# Reading a minibinder's interface through its swaps

The target is a short-chain dehydrogenase/reductase (SDR) from Pseudomonadota.

Target sequence: MLVNNAGLLRAGGIETIDLDAWNAMLQVNLTGYMLCAQAFGRAMLARGSGAIVHVASIAARHPQTHSGAYSASKAAVAMLARQLAAEWGPRGIRSNTVCPGMIRTPLSESFYADGDIEARRSAMTASRRIGRPDDIANVVAFLASPRAGYVNGAELVVDGGLDAMLMDLVPRPGYEAGAK

Starting binder: SEYDKAIKEVKEAYKKAFGKEPNPTILQFLAATYDLIKGDKKKLKSVLKLLKGKSDEEQNKILKKIMAKLGKEGKI

Modelled complex:
Amino acid sequence: MLVNNAGLLRAGGIETIDLDAWNAMLQVNLTGYMLCAQAFGRAMLARGSGAIVHVASIAARHPQTHSGAYSASKAAVAMLARQLAAEWGPRGIRSNTVCPGMIRTPLSESFYADGDIEARRSAMTASRRIGRPDDIANVVAFLASPRAGYVNGAELVVDGGLDAMLMDLVPRPGYEAGAK
Amino acid sequence: SEYDKAIKEVKEAYKKAFGKEPNPTILQFLAATYDLIKGDKKKLKSVLKLLKGKSDEEQNKILKKIMAKLGKEGKI
């Protein structure tokens, strides 16, 4: 089992992002995943069994503005995961992607020092809360386990339903809860 | 699993060498490097010596180069 869980984010809009910052994000977030897959994949391929879980992001599916190469790198990770599933699946190896949404981590903890931010972000999700590390860890454990034996090349969004809420942002008079 | 064992061993070795826990990226890259050197603890010590005095970013670059070189050779 391998869990690819690396991340470098260097802020910047496309207009002005520094090339070295752009390349650094690609080198850590994408190339690093490929190199780790090669390293641990040798033993998996030799024995004809294994599971790889790649931690991408909801930012792989929806652009996160002013985040340099981050969204691009995470979208590329999702494709790498599918390529590994296609190439190594016949060798008995499964490769899947998890796309976390808003998760309370040491990196994001400062955002939540302002209680208004937590409430506003929670309201954007269908589940009405920010996720915790365990919400992701449980899915990773499932995908790595024999219980996910037919799950291969999949991309699982784990975001409390945030991805599903886009159309809810569109005001629709007469369609509100309790309207009739 | 071999990944979990590699993670545990390199985390302890890094903590002993540097007095702190490695960040998640360094931990993952170091575990992959350790797997490529087939768990040779002498070689792990040599790798850790290359990381001494380096920032987290420089450590990531060194480990990435080592992984790429070892993977390309197919010899370990």

Every structure and every change in binding described here is predicted by computer, not measured.

## Step 1: Tyr3Ile + Phe29Glu + Asp35Ser

The starting binder is our first template, the best design so far. Its Tyr3, in helix 1, lies against target Met1, Leu2, Val3 and Phe40 and hydrogen-bonds to the Val3 backbone. In helix 2, Phe29 meets target Gly32 and Cys36, and Asp35 meets target Phe40. Do these swaps raise, lower or preserve predicted binding?

They lower it, and the binder cannot be placed reliably. Losing the aromatic rings probably removes useful packing, though no single swap can be blamed.

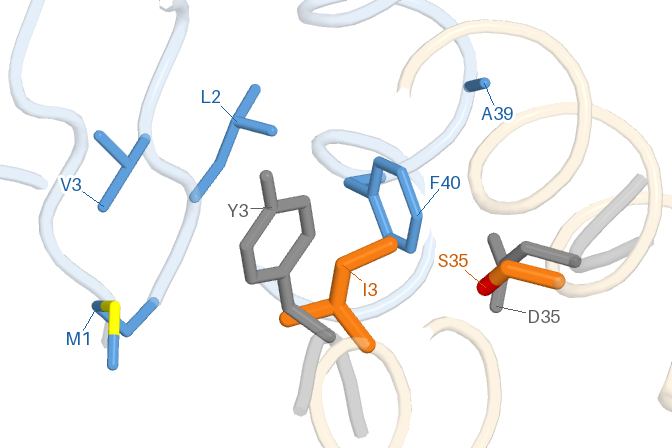
Tyr3Ile and Asp35Ser overlaid on the template's pose, with old side chains gray, new ones orange and target residues, including Val3 and Phe40, blue. In every panel, a dashed line is a polar contact in that particular model; the description keeps to bonds found in a majority of the models.

## Step 2: Asp4Met + Ala31Lys + Ala32Ser

Binder Asp4 grazes target Met1. In helix 2, Ala31 grazes target Phe40, while Ala32 rests on target Cys36 and Phe40. Is the binder predicted to attach better after these swaps?

No, it attaches less well, with no clear position. Added charge and polarity may suit this greasy patch poorly.

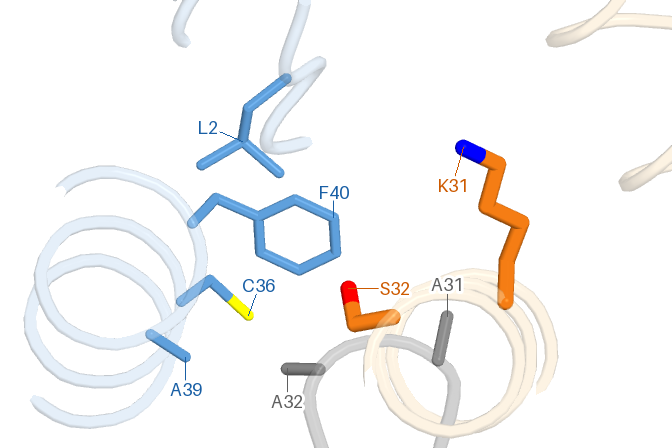
Ala32Ser and Ala31Lys near target Cys36 and Phe40.

## Step 3: Tyr3Asp

This swap alone replaces the ring lying against the target's first residues and Phe40. Does it tighten or loosen the modelled complex?

It loosens the complex, leaving the contacts uncertain. A short, charged aspartate probably cannot cover the nonpolar surface that tyrosine does.

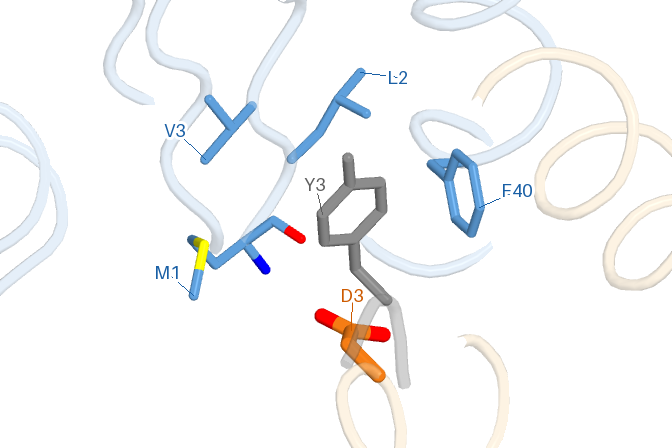
Tyr3Asp overlaid on the template's pose, beside target Met1, Leu2, Val3 and Phe40.

## Step 4: Tyr3Glu + Ala68Phe

The same tyrosine becomes glutamate, while Ala68 in helix 4, which brushes target Leu35, gains a ring. How well should this binder bind?

Less well than the template, the prediction says, and no dependable arrangement emerges. Losing tyrosine could explain this, so the effect of Phe68 remains unknown.

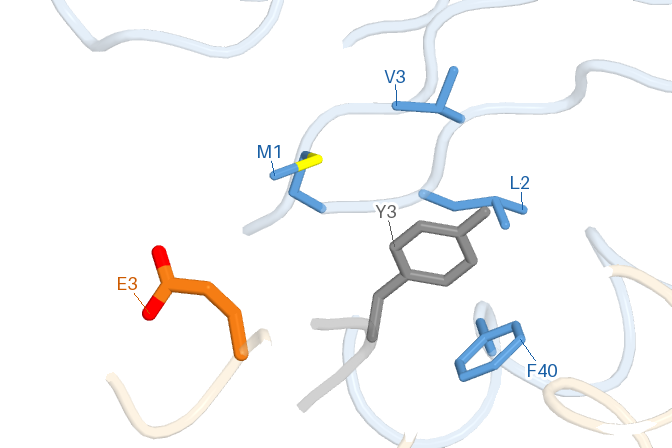
Tyr3Glu overlaid on the template's pose, beside target Met1, Leu2, Val3 and Phe40.

## Step 5: Met67Tyr

Met67, in binder helix 4, leans on target Leu35. Is predicted binding impaired by a tyrosine here?

Yes, it is impaired, and the binder's placement becomes doubtful. Flexible methionine may fit around the leucine in a way that a rigid ring cannot.

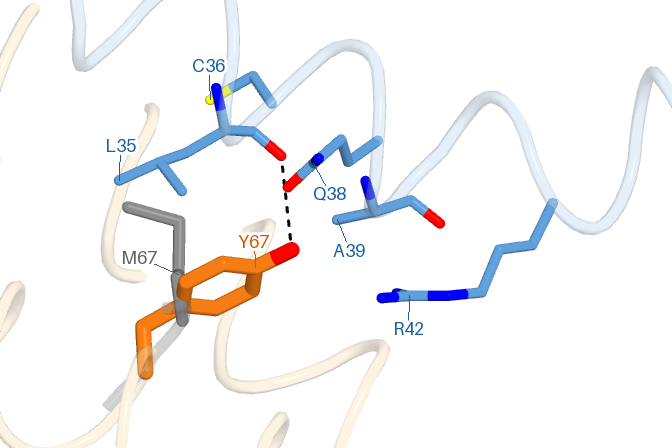
Met67Tyr near target Leu35, Gln38 and Ala39.

## Step 6: Ala32Met

Binder Ala32 presents only a methyl group to target Cys36 and Phe40. Does the longer methionine sacrifice predicted binding strength?

Yes, strength is sacrificed, and no trustworthy contacts can be read. Since methionine is also nonpolar, the likely trouble is lack of room.

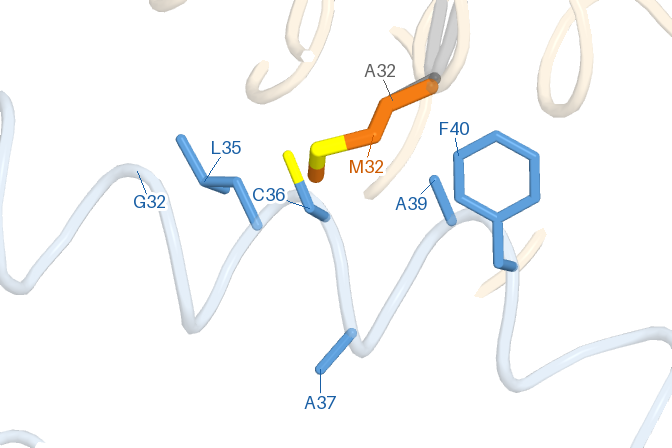
Ala32Met overlaid on the template's pose, near target Cys36, Ala39 and Phe40.

## Step 7: Gln28Lys + Leu36Met + Leu70Asp

In helix 2, Gln28 touches target Asn4 and Cys36 and hydrogen-bonds to the target's Asn4 and Asn5 backbone. Binder Leu36 rests on target Ala39, while Leu70 in helix 4 has no lasting target contact. Do the swaps raise, lower or preserve computed binding?

They lower it, and the docking is unresolved. Lysine cannot both donate and accept hydrogen bonds as glutamine's amide does, but the other swaps may also matter.

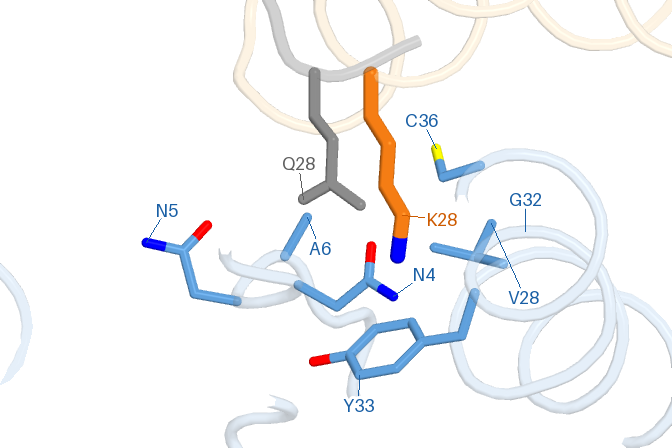
Gln28Lys near target Asn4, Asn5 and Cys36.

## Step 8: Ala6Ile + Ala32Phe + Leu36Glu

The binder's Ala6, in helix 1, and Ala32 both touch target Phe40, and its Leu36 meets target Ala39. Would you expect better attachment after these swaps?

No, the model has it attaching less well, without a convincing fit. Crowding near target Phe40 and a charge in place of leucine are both plausible causes.

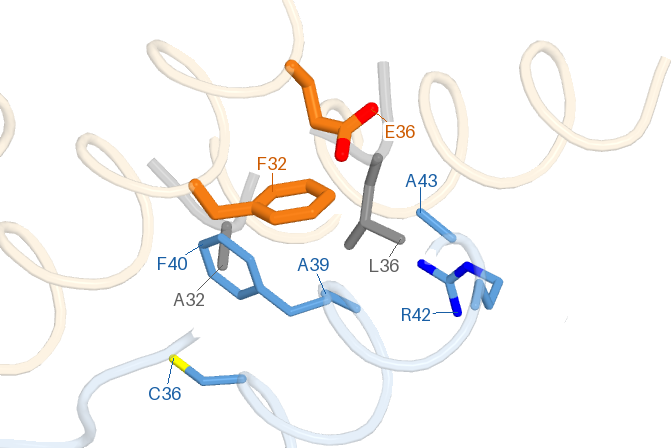
Ala32Phe and Leu36Glu near target Cys36, Ala39 and Phe40.

## Step 9: Lys64Ile

Lys64, in helix 4, hydrogen-bonds to target Gln27 and lies along that residue and target Leu35. Does isoleucine tighten or loosen the modelled complex?

It tightens the complex greatly, and this variant becomes the template. Ile64 gives up the hydrogen bond, keeps both neighbours and adds target Val28, while binder Phe29 gains contact with target Ala6. This largely nonpolar face of the target helix seems to prefer a branched hydrocarbon to a charge.

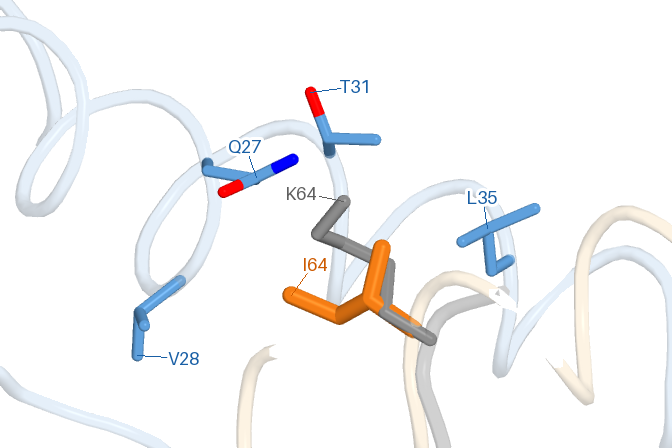
Lys64Ile near target Gln27, Val28 and Leu35.

## Step 10: Asp4Glu + Thr25Ser

Asp4, in helix 1, hardly reaches target Met1. Thr25, in helix 2, touches target Ala6 and hydrogen-bonds to the backbone of target Gly7. After both swaps, how well does the binder bind?

It is predicted to bind better, and both swaps join the template. Glu4 now rests against target Met1. Ser25 still touches target Ala6 but lacks the Gly7 bond, and binder Gln28 loses a bond to the target's Ala6 backbone. Glutamate's longer reach may help, though these contacts do not fully explain the gain.

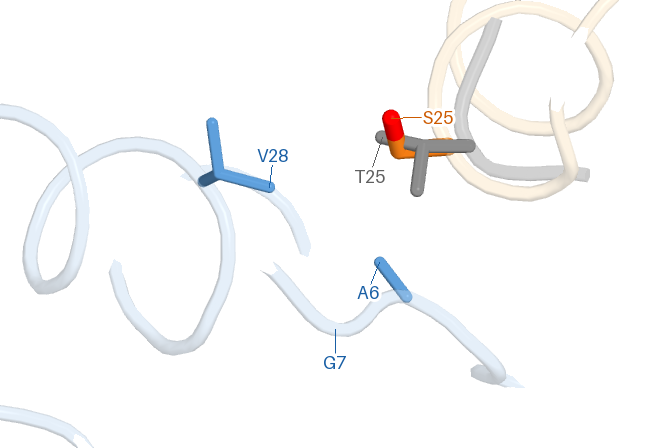
Thr25Ser near target Ala6, Gly7 and Val28.

## Step 11: Ala32Phe + Asp35Phe

Binder Ala32 and Asp35 both lie against target Phe40. Is computed binding impaired by making both aromatic?

Yes, severely, and no credible bound arrangement remains. Rings can stack favorably, but there is probably too little space here.

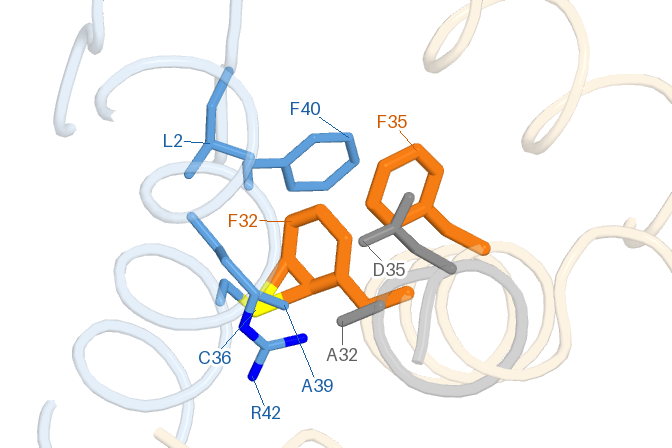
Ala32Phe and Asp35Phe near target Cys36, Ala39 and Phe40.

## Step 12: Ala32Phe

Now only Ala32, facing target Cys36 and Phe40, changes. Does this swap sacrifice predicted strength?

Yes, a great deal, and the binder's position is again uncertain. This swap is enough to account for the previous loss and, like methionine, suggests a tight space.

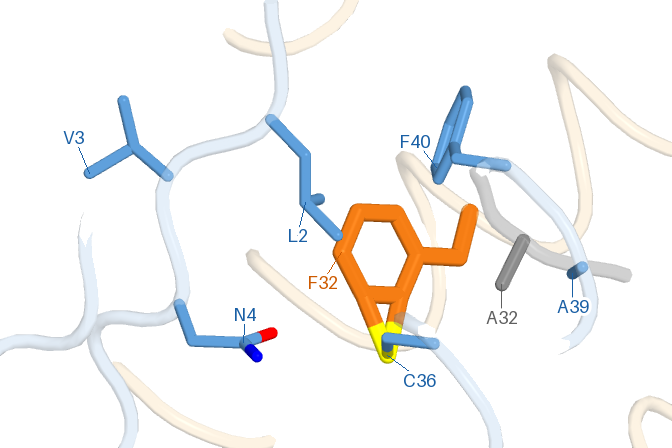
Ala32Phe near target Leu2, Cys36 and Phe40.

## Step 13: Asp35Asn + Asn60Val + Gly71Leu

Binder Asp35 touches target Phe40. In helix 4, Asn60 touches target Val28, and Gly71 makes no consistent target contact. Do these swaps raise, lower or preserve predicted binding?

They raise it, and all three enter the template. Asn35 and Val60 keep the same partners, while Leu71 reaches target Leu35 and Gln38. Binder Ser25 and Gln28 now hydrogen-bond to the target backbone at Gly7 and Ala6, respectively. More nonpolar packing and less charge beside target Phe40 could both help, but their shares cannot be separated.

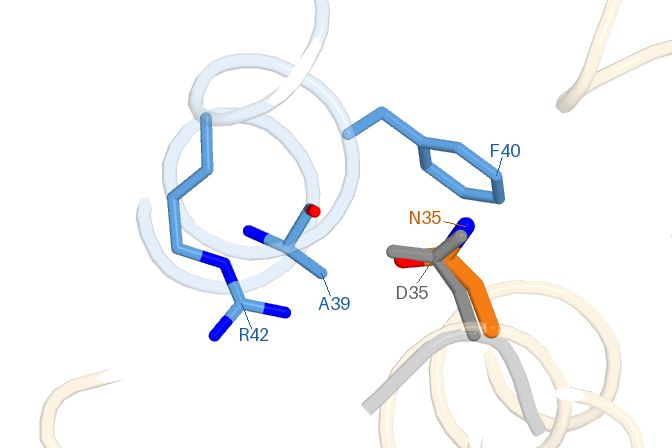
Asp35Asn near target Ala39, Phe40 and Arg42.

## Step 14: Glu2Asp + Glu57Asp

Glu2, in helix 1, skims target Phe40 and Ala43, and Glu57, in helix 4, forms a salt bridge with target Arg10. With both acids shortened, does the modelled binder attach better?

No, it attaches far less well, and its placement is unreliable. Asp57 may be too short for the salt bridge, although aspartate also favors helices less, and neither swap is tested alone.

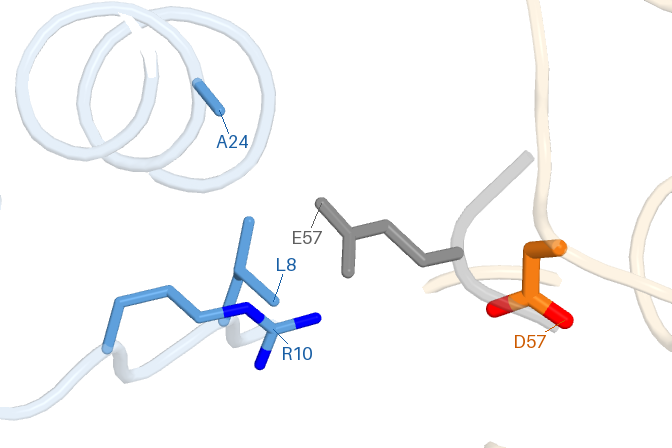
Glu57Asp overlaid on the template's pose, near target Leu8, Arg10 and Ala24.

## Step 15: Ser25Ala + Leu71Tyr

Binder Ser25 touches target Ala6 and bonds to the target's Gly7 backbone, while Leu71 meets target Leu35 and Gln38. Do these swaps tighten or loosen the computed complex?

They loosen it, so the template stays. Ala25 loses the hydrogen bond and only brushes target Ala6, and Tyr71 trades target Leu35 for Arg42. These losses apparently outweigh a new bond from binder Asn35 to the target's Ala39 backbone and renewed contact between binder Ile64 and target Leu35.

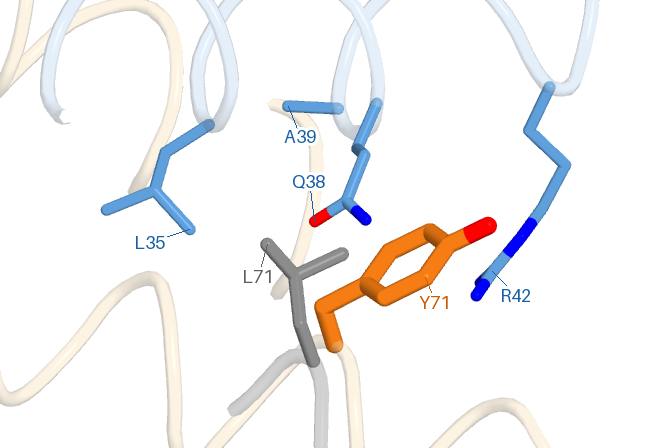
Leu71Tyr near target Leu35, Gln38 and Arg42.

## The resulting design

The best design is the template from step 13, predicted to bind far better than the start. It carries Asp4Glu + Thr25Ser + Asp35Asn + Asn60Val + Lys64Ile + Gly71Leu.

Final binder: SEYEKAIKEVKEAYKKAFGKEPNPSILQFLAATYNLIKGDKKKLKSVLKLLKGKSDEEQVKILIKIMAKLLKEGKI

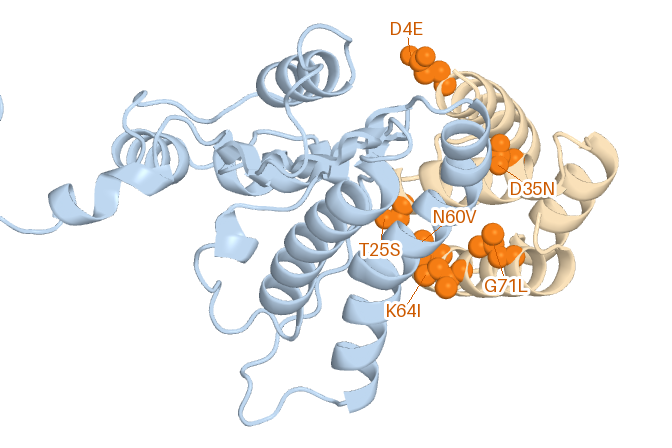
The whole final complex, with the target pale blue, the binder pale orange and side chains that differ from the start as orange spheres.

## What this target wants

The predictions favor nonpolar side chains along binder helix 4, facing target Val28 and Leu35. The clearest evidence is for isoleucine over lysine at 64 and methionine over tyrosine at 67. Val60 and Leu71 are supported only within a group of swaps, as are Glu4, Ser25 and Asn35 elsewhere.

Around target Cys36 and Phe40, they favor the binder's aromatic Tyr3 and small Ala32, with Phe29 and Leu36 packing nearby. The binder's polar links also look worth keeping, though none is tested alone: Ser25 and Gln28 to the target's Asn4 to Gly7 stretch, and Glu57 to target Arg10.

The predictions argue against an acid at binder position 3, a bulky side chain at 32, tyrosine at 67, and shortening Glu2 and Glu57 together.